# Substitutions in a minibinder against acylphosphatase

The target is an acylphosphatase from the Bacteroidota/Chlorobiota group.

Target sequence: MSIVNAKIVVSGSVQGVGYRWFADRIARKHELYGFVENRPDGTVFLEVEGERKAVEECVKDLKTGPRSASVTNVAVEWGPPHHLFIAFKIKA

Starting binder sequence: MNKHLKKAVKIMKKNGLSVELDKDGNPERLLVPKEAKGISKADLEEIVKILRKLVKKKDKKAMKEFVKLLKKNGIKVKEDDEQ

The predicted pose of the binder on its target:
Amino acid sequence: MSIVNAKIVVSGSVQGVGYRWFADRIARKHELYGFVENRPDGTVFLEVEGERKAVEECVKDLKTGPRSASVTNVAVEWGPPHHLFIAFKIKA
Amino acid sequence: MNKHLKKAVKIMKKNGLSVELDKDGNPERLLVPKEAKGISKADLEEIVKILRKLVKKKDKKAMKEFVKLLKKNGIKVKEDDEQ
Repeated sequence: MSIVNAKIVVSGSVQGVGYRWFADRIARKHELYGFVENRPDGTVFLEVEGERKAVEECVKDLKTGPRSASVTNVAVEWGPPHHLFIAFKIKA
Repeated sequence: MNKHLKKAVKIMKKNGLSVELDKDGNPERLLVPKEAKGISKADLEEIVKILRKLVKKKDKKAMKEFVKLLKKNGIKVKEDDEQ
């Protein structure tokens, strides 16, 4: 019912297609904090904190992705909040 | 304005918290040491709420004032090492 932490791994054709900019918009839309980054294995990783319902909606939006992306899987690891993130950041 | 930031910094100092800044000098997250296990969840949430507001306002003067206040109070600042 309250604030949660989620670590999210997005798989598919998701790098080089504006996915991190898409994720930034989604996070701001849902008032979530954390970061998004490209991983060397071709996935996109997010860690977010916010209201549980907002994170769930964020995950639904991430499964859709931007038009140019092809999302094949979104893995979510839920956890208690650490109350550490002050901003949402696109990492290189 | 300043009283909210001073309150946040006072709690951070009391509990040995530090902050990580991004490449532009804006706070991006709190760093909680192991020895700060006794800090209440409410205090953490309050600090984060205050700092999130500071960042959302995009007020560069207030941000510079915050960083000066951190230094004045001996609060450690970690810069983002990403290249």

All structures and binding outcomes here are predicted from computed models of the complex, not measured.

## Leu44 to Arg, Arg52 to Asn

Following substitution of arginine in place of Leu44 and asparagine in place of Arg52 in the binder's second helix, predicted binding is far worse than for the parent, here the starting design. The parent's Arg52 rests against target Tyr33 and Ile86 and hydrogen-bonds to the backbone of target Phe85, while its Leu44 only grazes target His82 and His83. Asparagine may be too short to replace arginine, but the candidate cannot be placed reliably and is dropped.

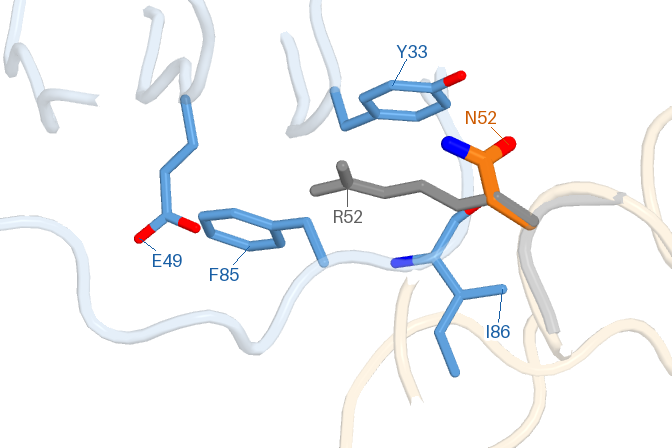
Asparagine (orange) in place of Arg52 (gray), overlaid on the parent's pose, with target Tyr33, Phe85 and Ile86 (blue). Only one of the repeated predictions is pictured each time, with dashes for its possible hydrogen bonds; only those that persist from model to model count as bonds in the text.

## Glu28 to Leu, Arg29 to Glu

According to the prediction, the candidate with leucine in place of Glu28 and glutamate in place of Arg29 binds better than the parent. In the binder's second strand, position 28 keeps its backbone hydrogen bonding with target Ile86 and extends it to Ala87. Position 29 now touches target Leu84 as well as Phe85, and binder Leu44 also meets Leu84. Closer strand pairing may explain the gain, though neither substitution is tested alone. This candidate becomes the parent.

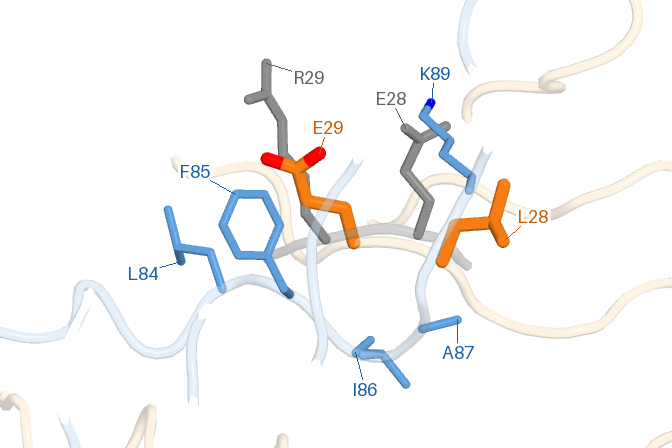
Leucine in place of Glu28 and glutamate in place of Arg29, with target Leu84 through Ala87.

## Leu51 to Ile, Val55 to Ser

As a result of isoleucine in place of Leu51 and serine in place of Val55, much predicted affinity is lost. In the second helix, position 51 still meets target Ile86, but serine gives up valine's light contact with it. Binder Leu30 also loses Ile86, so a looser hydrophobic enclosure may outweigh new contacts from binder Leu28 to target Lys89 and binder Lys41 to target His83. The parent stays.

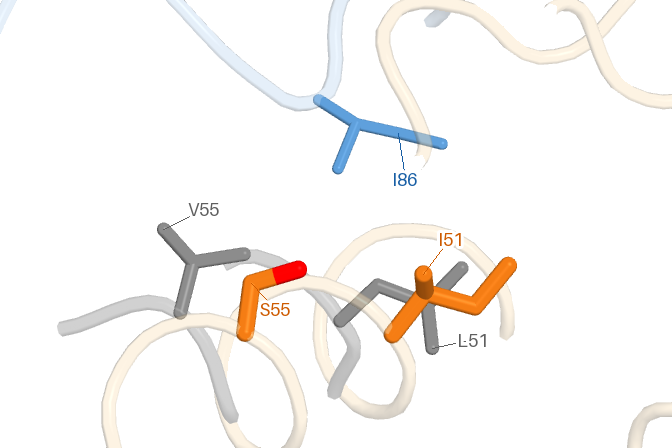
Isoleucine in place of Leu51 and serine in place of Val55, with target Ile86.

## Leu28 to Ile, Arg52 to His

With isoleucine in place of Leu28 and histidine in place of Arg52, the target is expected to be bound far more weakly than by the parent. No dependable complex emerges, and both are discarded. Histidine may lack arginine's reach toward target Tyr33 and Phe85, though an effect of isoleucine on strand pairing cannot be excluded.

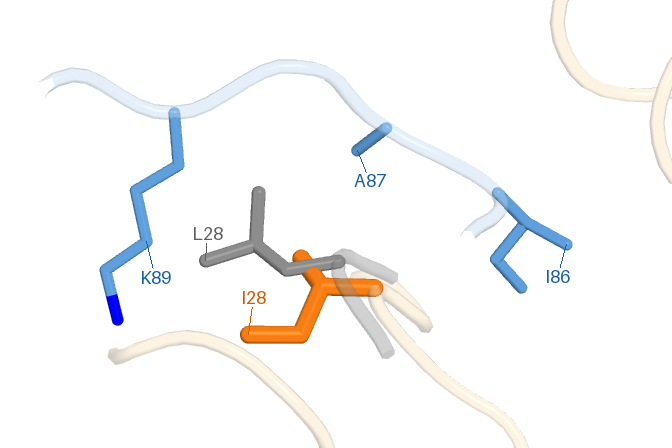
Isoleucine in place of Leu28, with target Ile86, Ala87 and Lys89.

## Pro27 to Leu, Val32 to Trp

The candidate with leucine in place of Pro27 and tryptophan in place of Val32 is predicted to bind far worse than the parent. These loop positions still touch target Ile86 and Leu84, respectively. However, binder Glu29 and Val48 lose target Leu84, and binder Asp80 loses its salt bridge to target Lys89, which binder Leu28 now touches. The added bulk plausibly displaces neighbors, and the parent is retained.

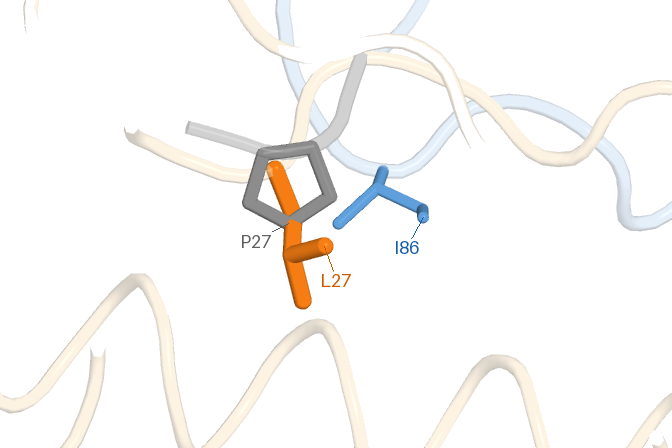
Leucine in place of Pro27, with target Ile86.

## Glu20 to Gly, Lys56 to Ile

As a result of glycine in place of Glu20 and isoleucine in place of Lys56, computed affinity falls sharply. The parent's Glu20, in the first strand, forms a salt bridge with target Lys89, and its Lys56, in the second helix, does so with target Glu31. Neither replacement carries a charge, and glycine may also loosen the strand. The candidate's placement is uncertain, and it is dropped.

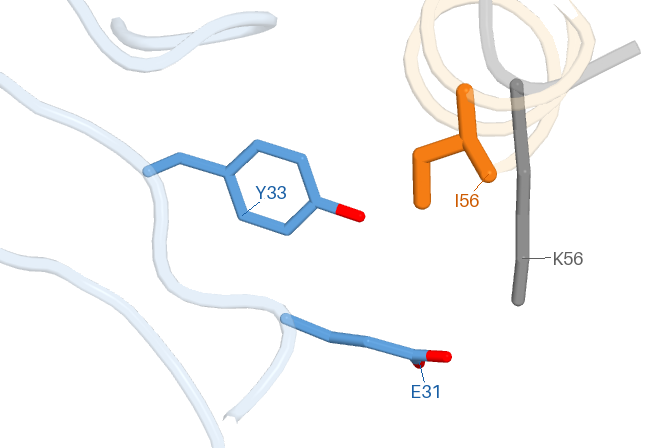
Isoleucine in place of Lys56, with target Glu31 and Tyr33.

## Leu28 to Val

Following substitution of valine in place of Leu28, the target is predicted to be bound better than by the parent. Valine preserves the backbone hydrogen bonds to target Ile86 and Ala87 and also nestles against Ala87. Its compact, beta-branched side chain suits a strand and probably fits this spot more closely. This candidate is the new parent.

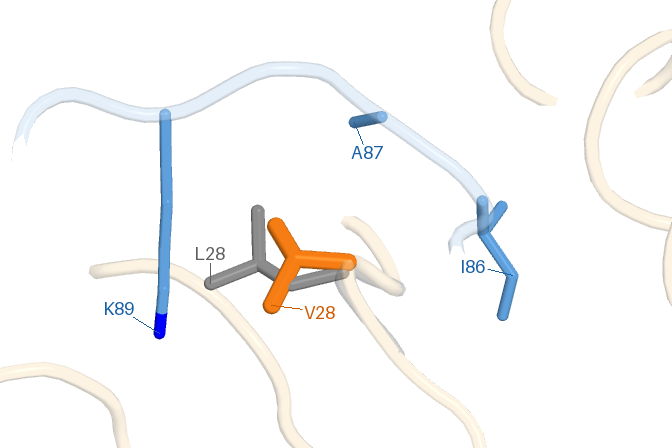
Valine in place of Leu28, with target Ile86, Ala87 and Lys89.

## Leu51 to Trp, Lys56 to Pro

According to the prediction, the candidate with tryptophan in place of Leu51 and proline in place of Lys56 binds far worse than the parent. Tryptophan may crowd target Ile86 where leucine fits, while proline removes the charge facing target Glu31 and may distort the helix. There is no trustworthy arrangement to inspect, and neither substitution is kept.

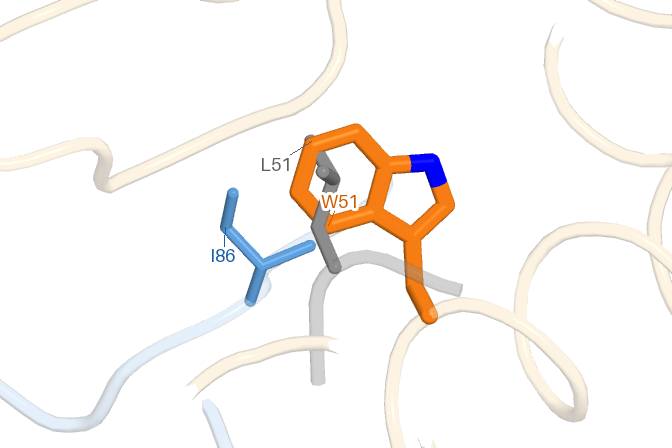
Tryptophan in place of Leu51, with target Ile86.

## Lys41 to Glu

With glutamate in place of Lys41, predicted affinity is essentially neither gained nor lost. The lysine, in the second helix, only brushes target Pro80, Pro81 and His83, and glutamate brushes His83 alone. Such marginal contact may explain why reversing the charge matters little. The parent keeps Lys41.

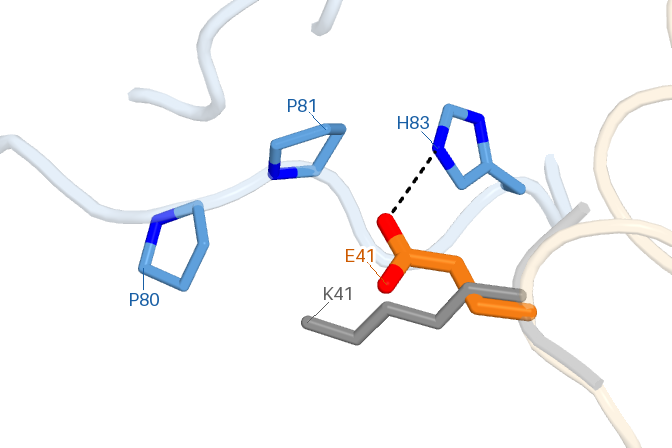
Glutamate in place of Lys41, with target Pro80, Pro81 and His83.

## Pro27 to Asp, Arg52 to Met

Following substitution of aspartate in place of Pro27 and methionine in place of Arg52, modeled binding is far weaker than the parent's. Aspartate brings a charge to where proline meets hydrophobic target Ile86, and methionine's side chain cannot donate a hydrogen bond to the target's Phe85 backbone. Either could explain why no convincing complex forms. The parent stands.

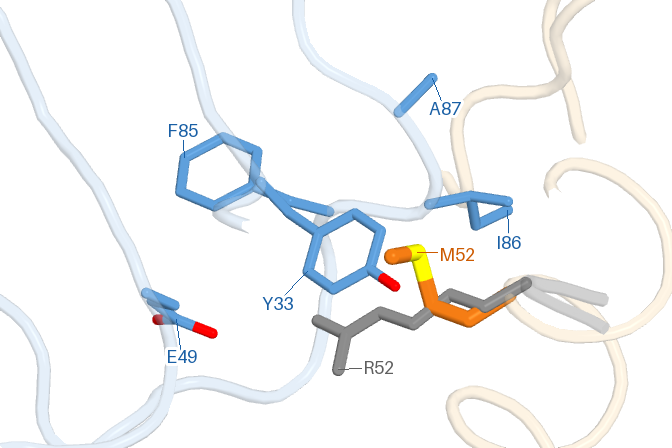
Methionine in place of Arg52, overlaid on the parent's pose, with target Tyr33, Phe85 and Ile86.

## Val32 to Leu, Lys56 to Ile

The candidate with leucine in place of Val32 and isoleucine in place of Lys56 is predicted to bind worse than the parent. Position 32 still touches target Leu84, but position 56 loses its salt bridge to target Glu31 and finds no lasting partner. Binder Val48 also loses target His83. The missing charge pair is a plausible contributor, and neither substitution is carried forward.

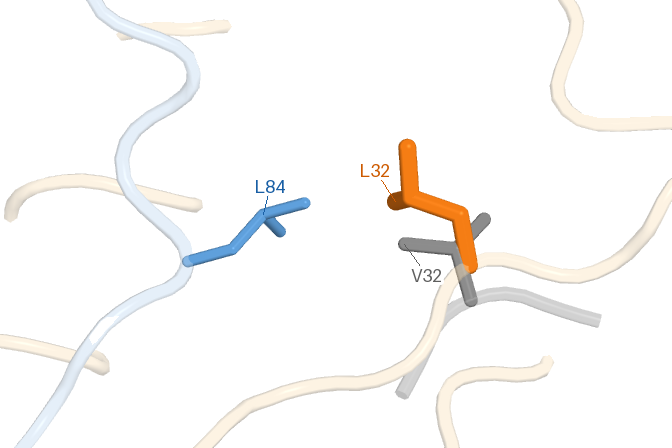
Leucine in place of Val32, with target Leu84.

## Val48 to Glu, Arg52 to Phe

As a result of glutamate in place of Val48 and phenylalanine in place of Arg52, expected affinity drops steeply. The parent's Val48 lies against target His83 and Leu84, where burying a charge could be costly, and phenylalanine cannot supply arginine's hydrogen bond. The candidate has no well-defined binding position and is set aside.

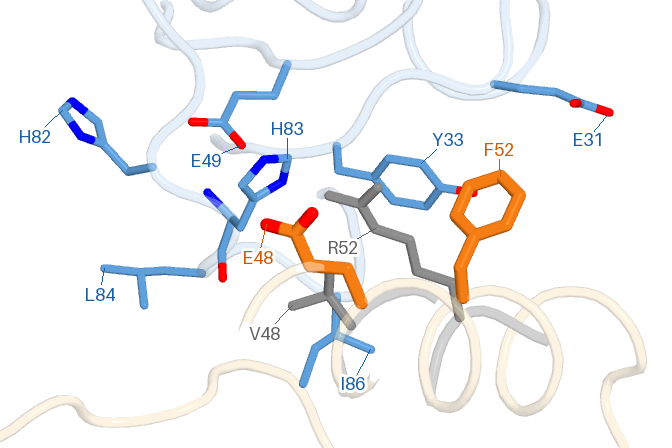
Glutamate in place of Val48 and phenylalanine in place of Arg52, overlaid on the parent's pose, with target Tyr33, His83, Leu84 and Ile86.

## Leu30 to Arg, Glu45 to Lys

With arginine in place of Leu30 and lysine in place of Glu45, the target is predicted to be bound far worse than by the parent. The parent's Leu30 pairs its backbone with target Leu84 and lies against Leu84 and Ile86, a nonpolar setting that probably disfavors arginine. Lysine reverses the charge touching target His83. The complex is too uncertain to interpret, and the parent stays.

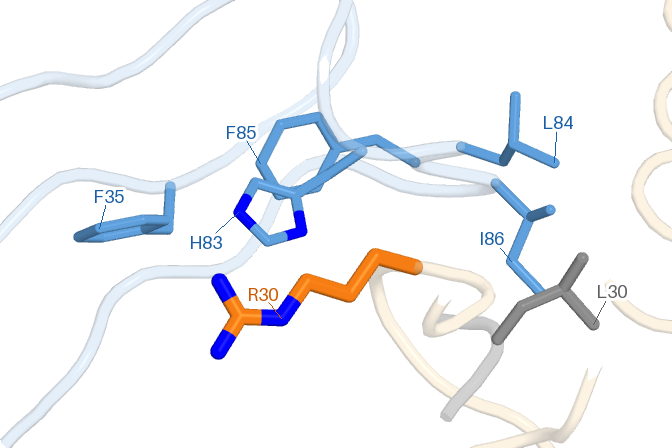
Arginine in place of Leu30, with target Phe35, Leu84 and Ile86.

## Lys41 to Glu, Glu45 to Ile

According to the prediction, the candidate with glutamate in place of Lys41 and isoleucine in place of Glu45 binds better than the parent. Position 41 now presses against target His83 and hydrogen-bonds to it. Position 45, a helical turn away, keeps its contact with that histidine, while binder Val48 loses its own. Since Glu41 alone makes little difference, the gain appears to need Ile45, perhaps as a nonpolar support that positions the ring for glutamate. Both are carried forward.

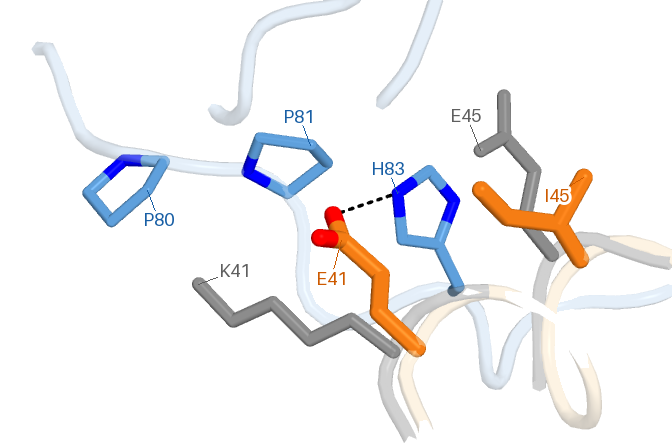
Glutamate in place of Lys41 and isoleucine in place of Glu45, with target Pro80, Pro81 and His83.

## Leu30 to Asn, Leu44 to Tyr

As a result of asparagine in place of Leu30 and tyrosine in place of Leu44, much computed affinity is lost. Both parent leucines touch target Leu84. Asparagine may be too polar and tyrosine too large for that patch, although no reliable structure shows this. Both are rejected.

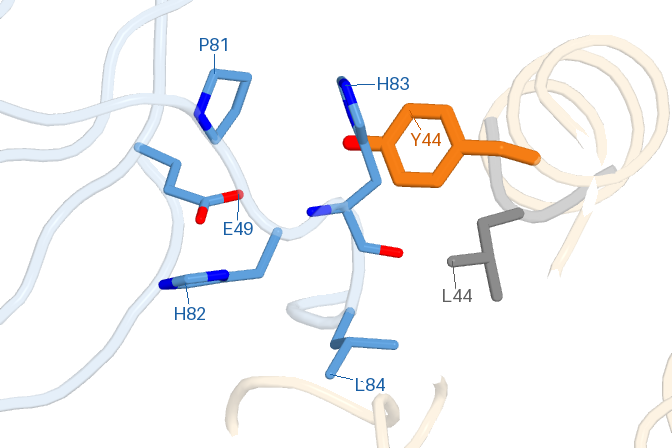
Tyrosine in place of Leu44, overlaid on the parent's pose, with target His82, His83 and Leu84.

## Glu29 to Gln

Following substitution of glutamine in place of Glu29, the target is expected to be bound about as well as by the parent. Both residues lie against target Leu84 and Phe85, suggesting that the negative charge is dispensable here. The parent keeps Glu29.

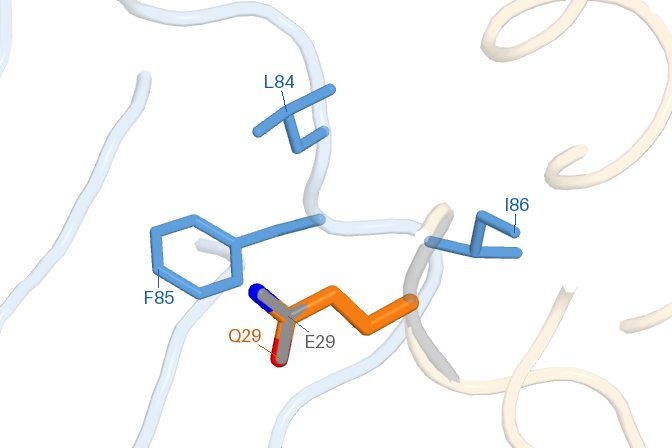
Glutamine in place of Glu29, with target Leu84, Phe85 and Ile86.

## The resulting design

The best design carries Val28, Glu29, Glu41 and Ile45. It is predicted to bind far better than the starting design, with a confidently modeled interface.

Final binder sequence: MNKHLKKAVKIMKKNGLSVELDKDGNPVELLVPKEAKGISEADLIEIVKILRKLVKKKDKKAMKEFVKLLKKNGIKVKEDDEQ

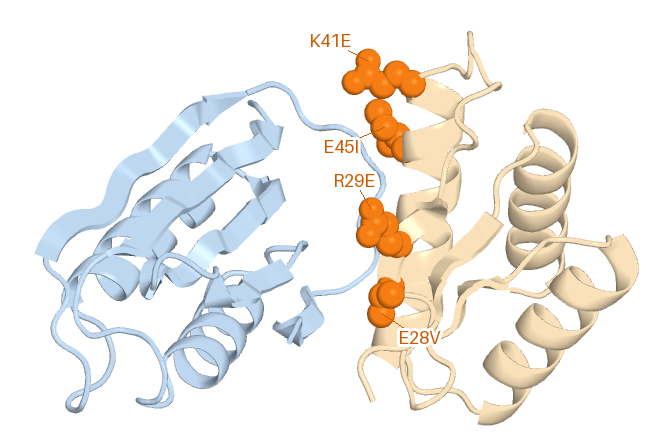
The final complex, with the target pale blue, the binder pale orange and side chains that differ from the start as orange spheres.

## What this target wants from a binder

The predictions favor a binder strand that pairs with the backbone of the target loop at Leu84, Ile86 and Ala87. On the binder, that means compact valine at 28, glutamate or glutamine at 29, and leucine at 30. Modest nonpolar side chains surround the loop: binder Pro27, Leu30 and Leu51 meet target Ile86, and binder Leu30, Val32, Leu44 and Val48 meet target Leu84.

Around this core, the models favor binder Glu41 together with Ile45 at target His83, and binder Arg52 reaching target Tyr33 and the Phe85 backbone. They also favor complementary charges, with binder Lys56 facing target Glu31 and binder Glu20 and Asp80 facing target Lys89.

The predictions argue against adding bulky aromatic, polar or charged side chains to the nonpolar core, removing the salt bridges, or replacing binder Arg52. Each of these cautions rests on paired substitutions, so the cost of any single one remains an inference.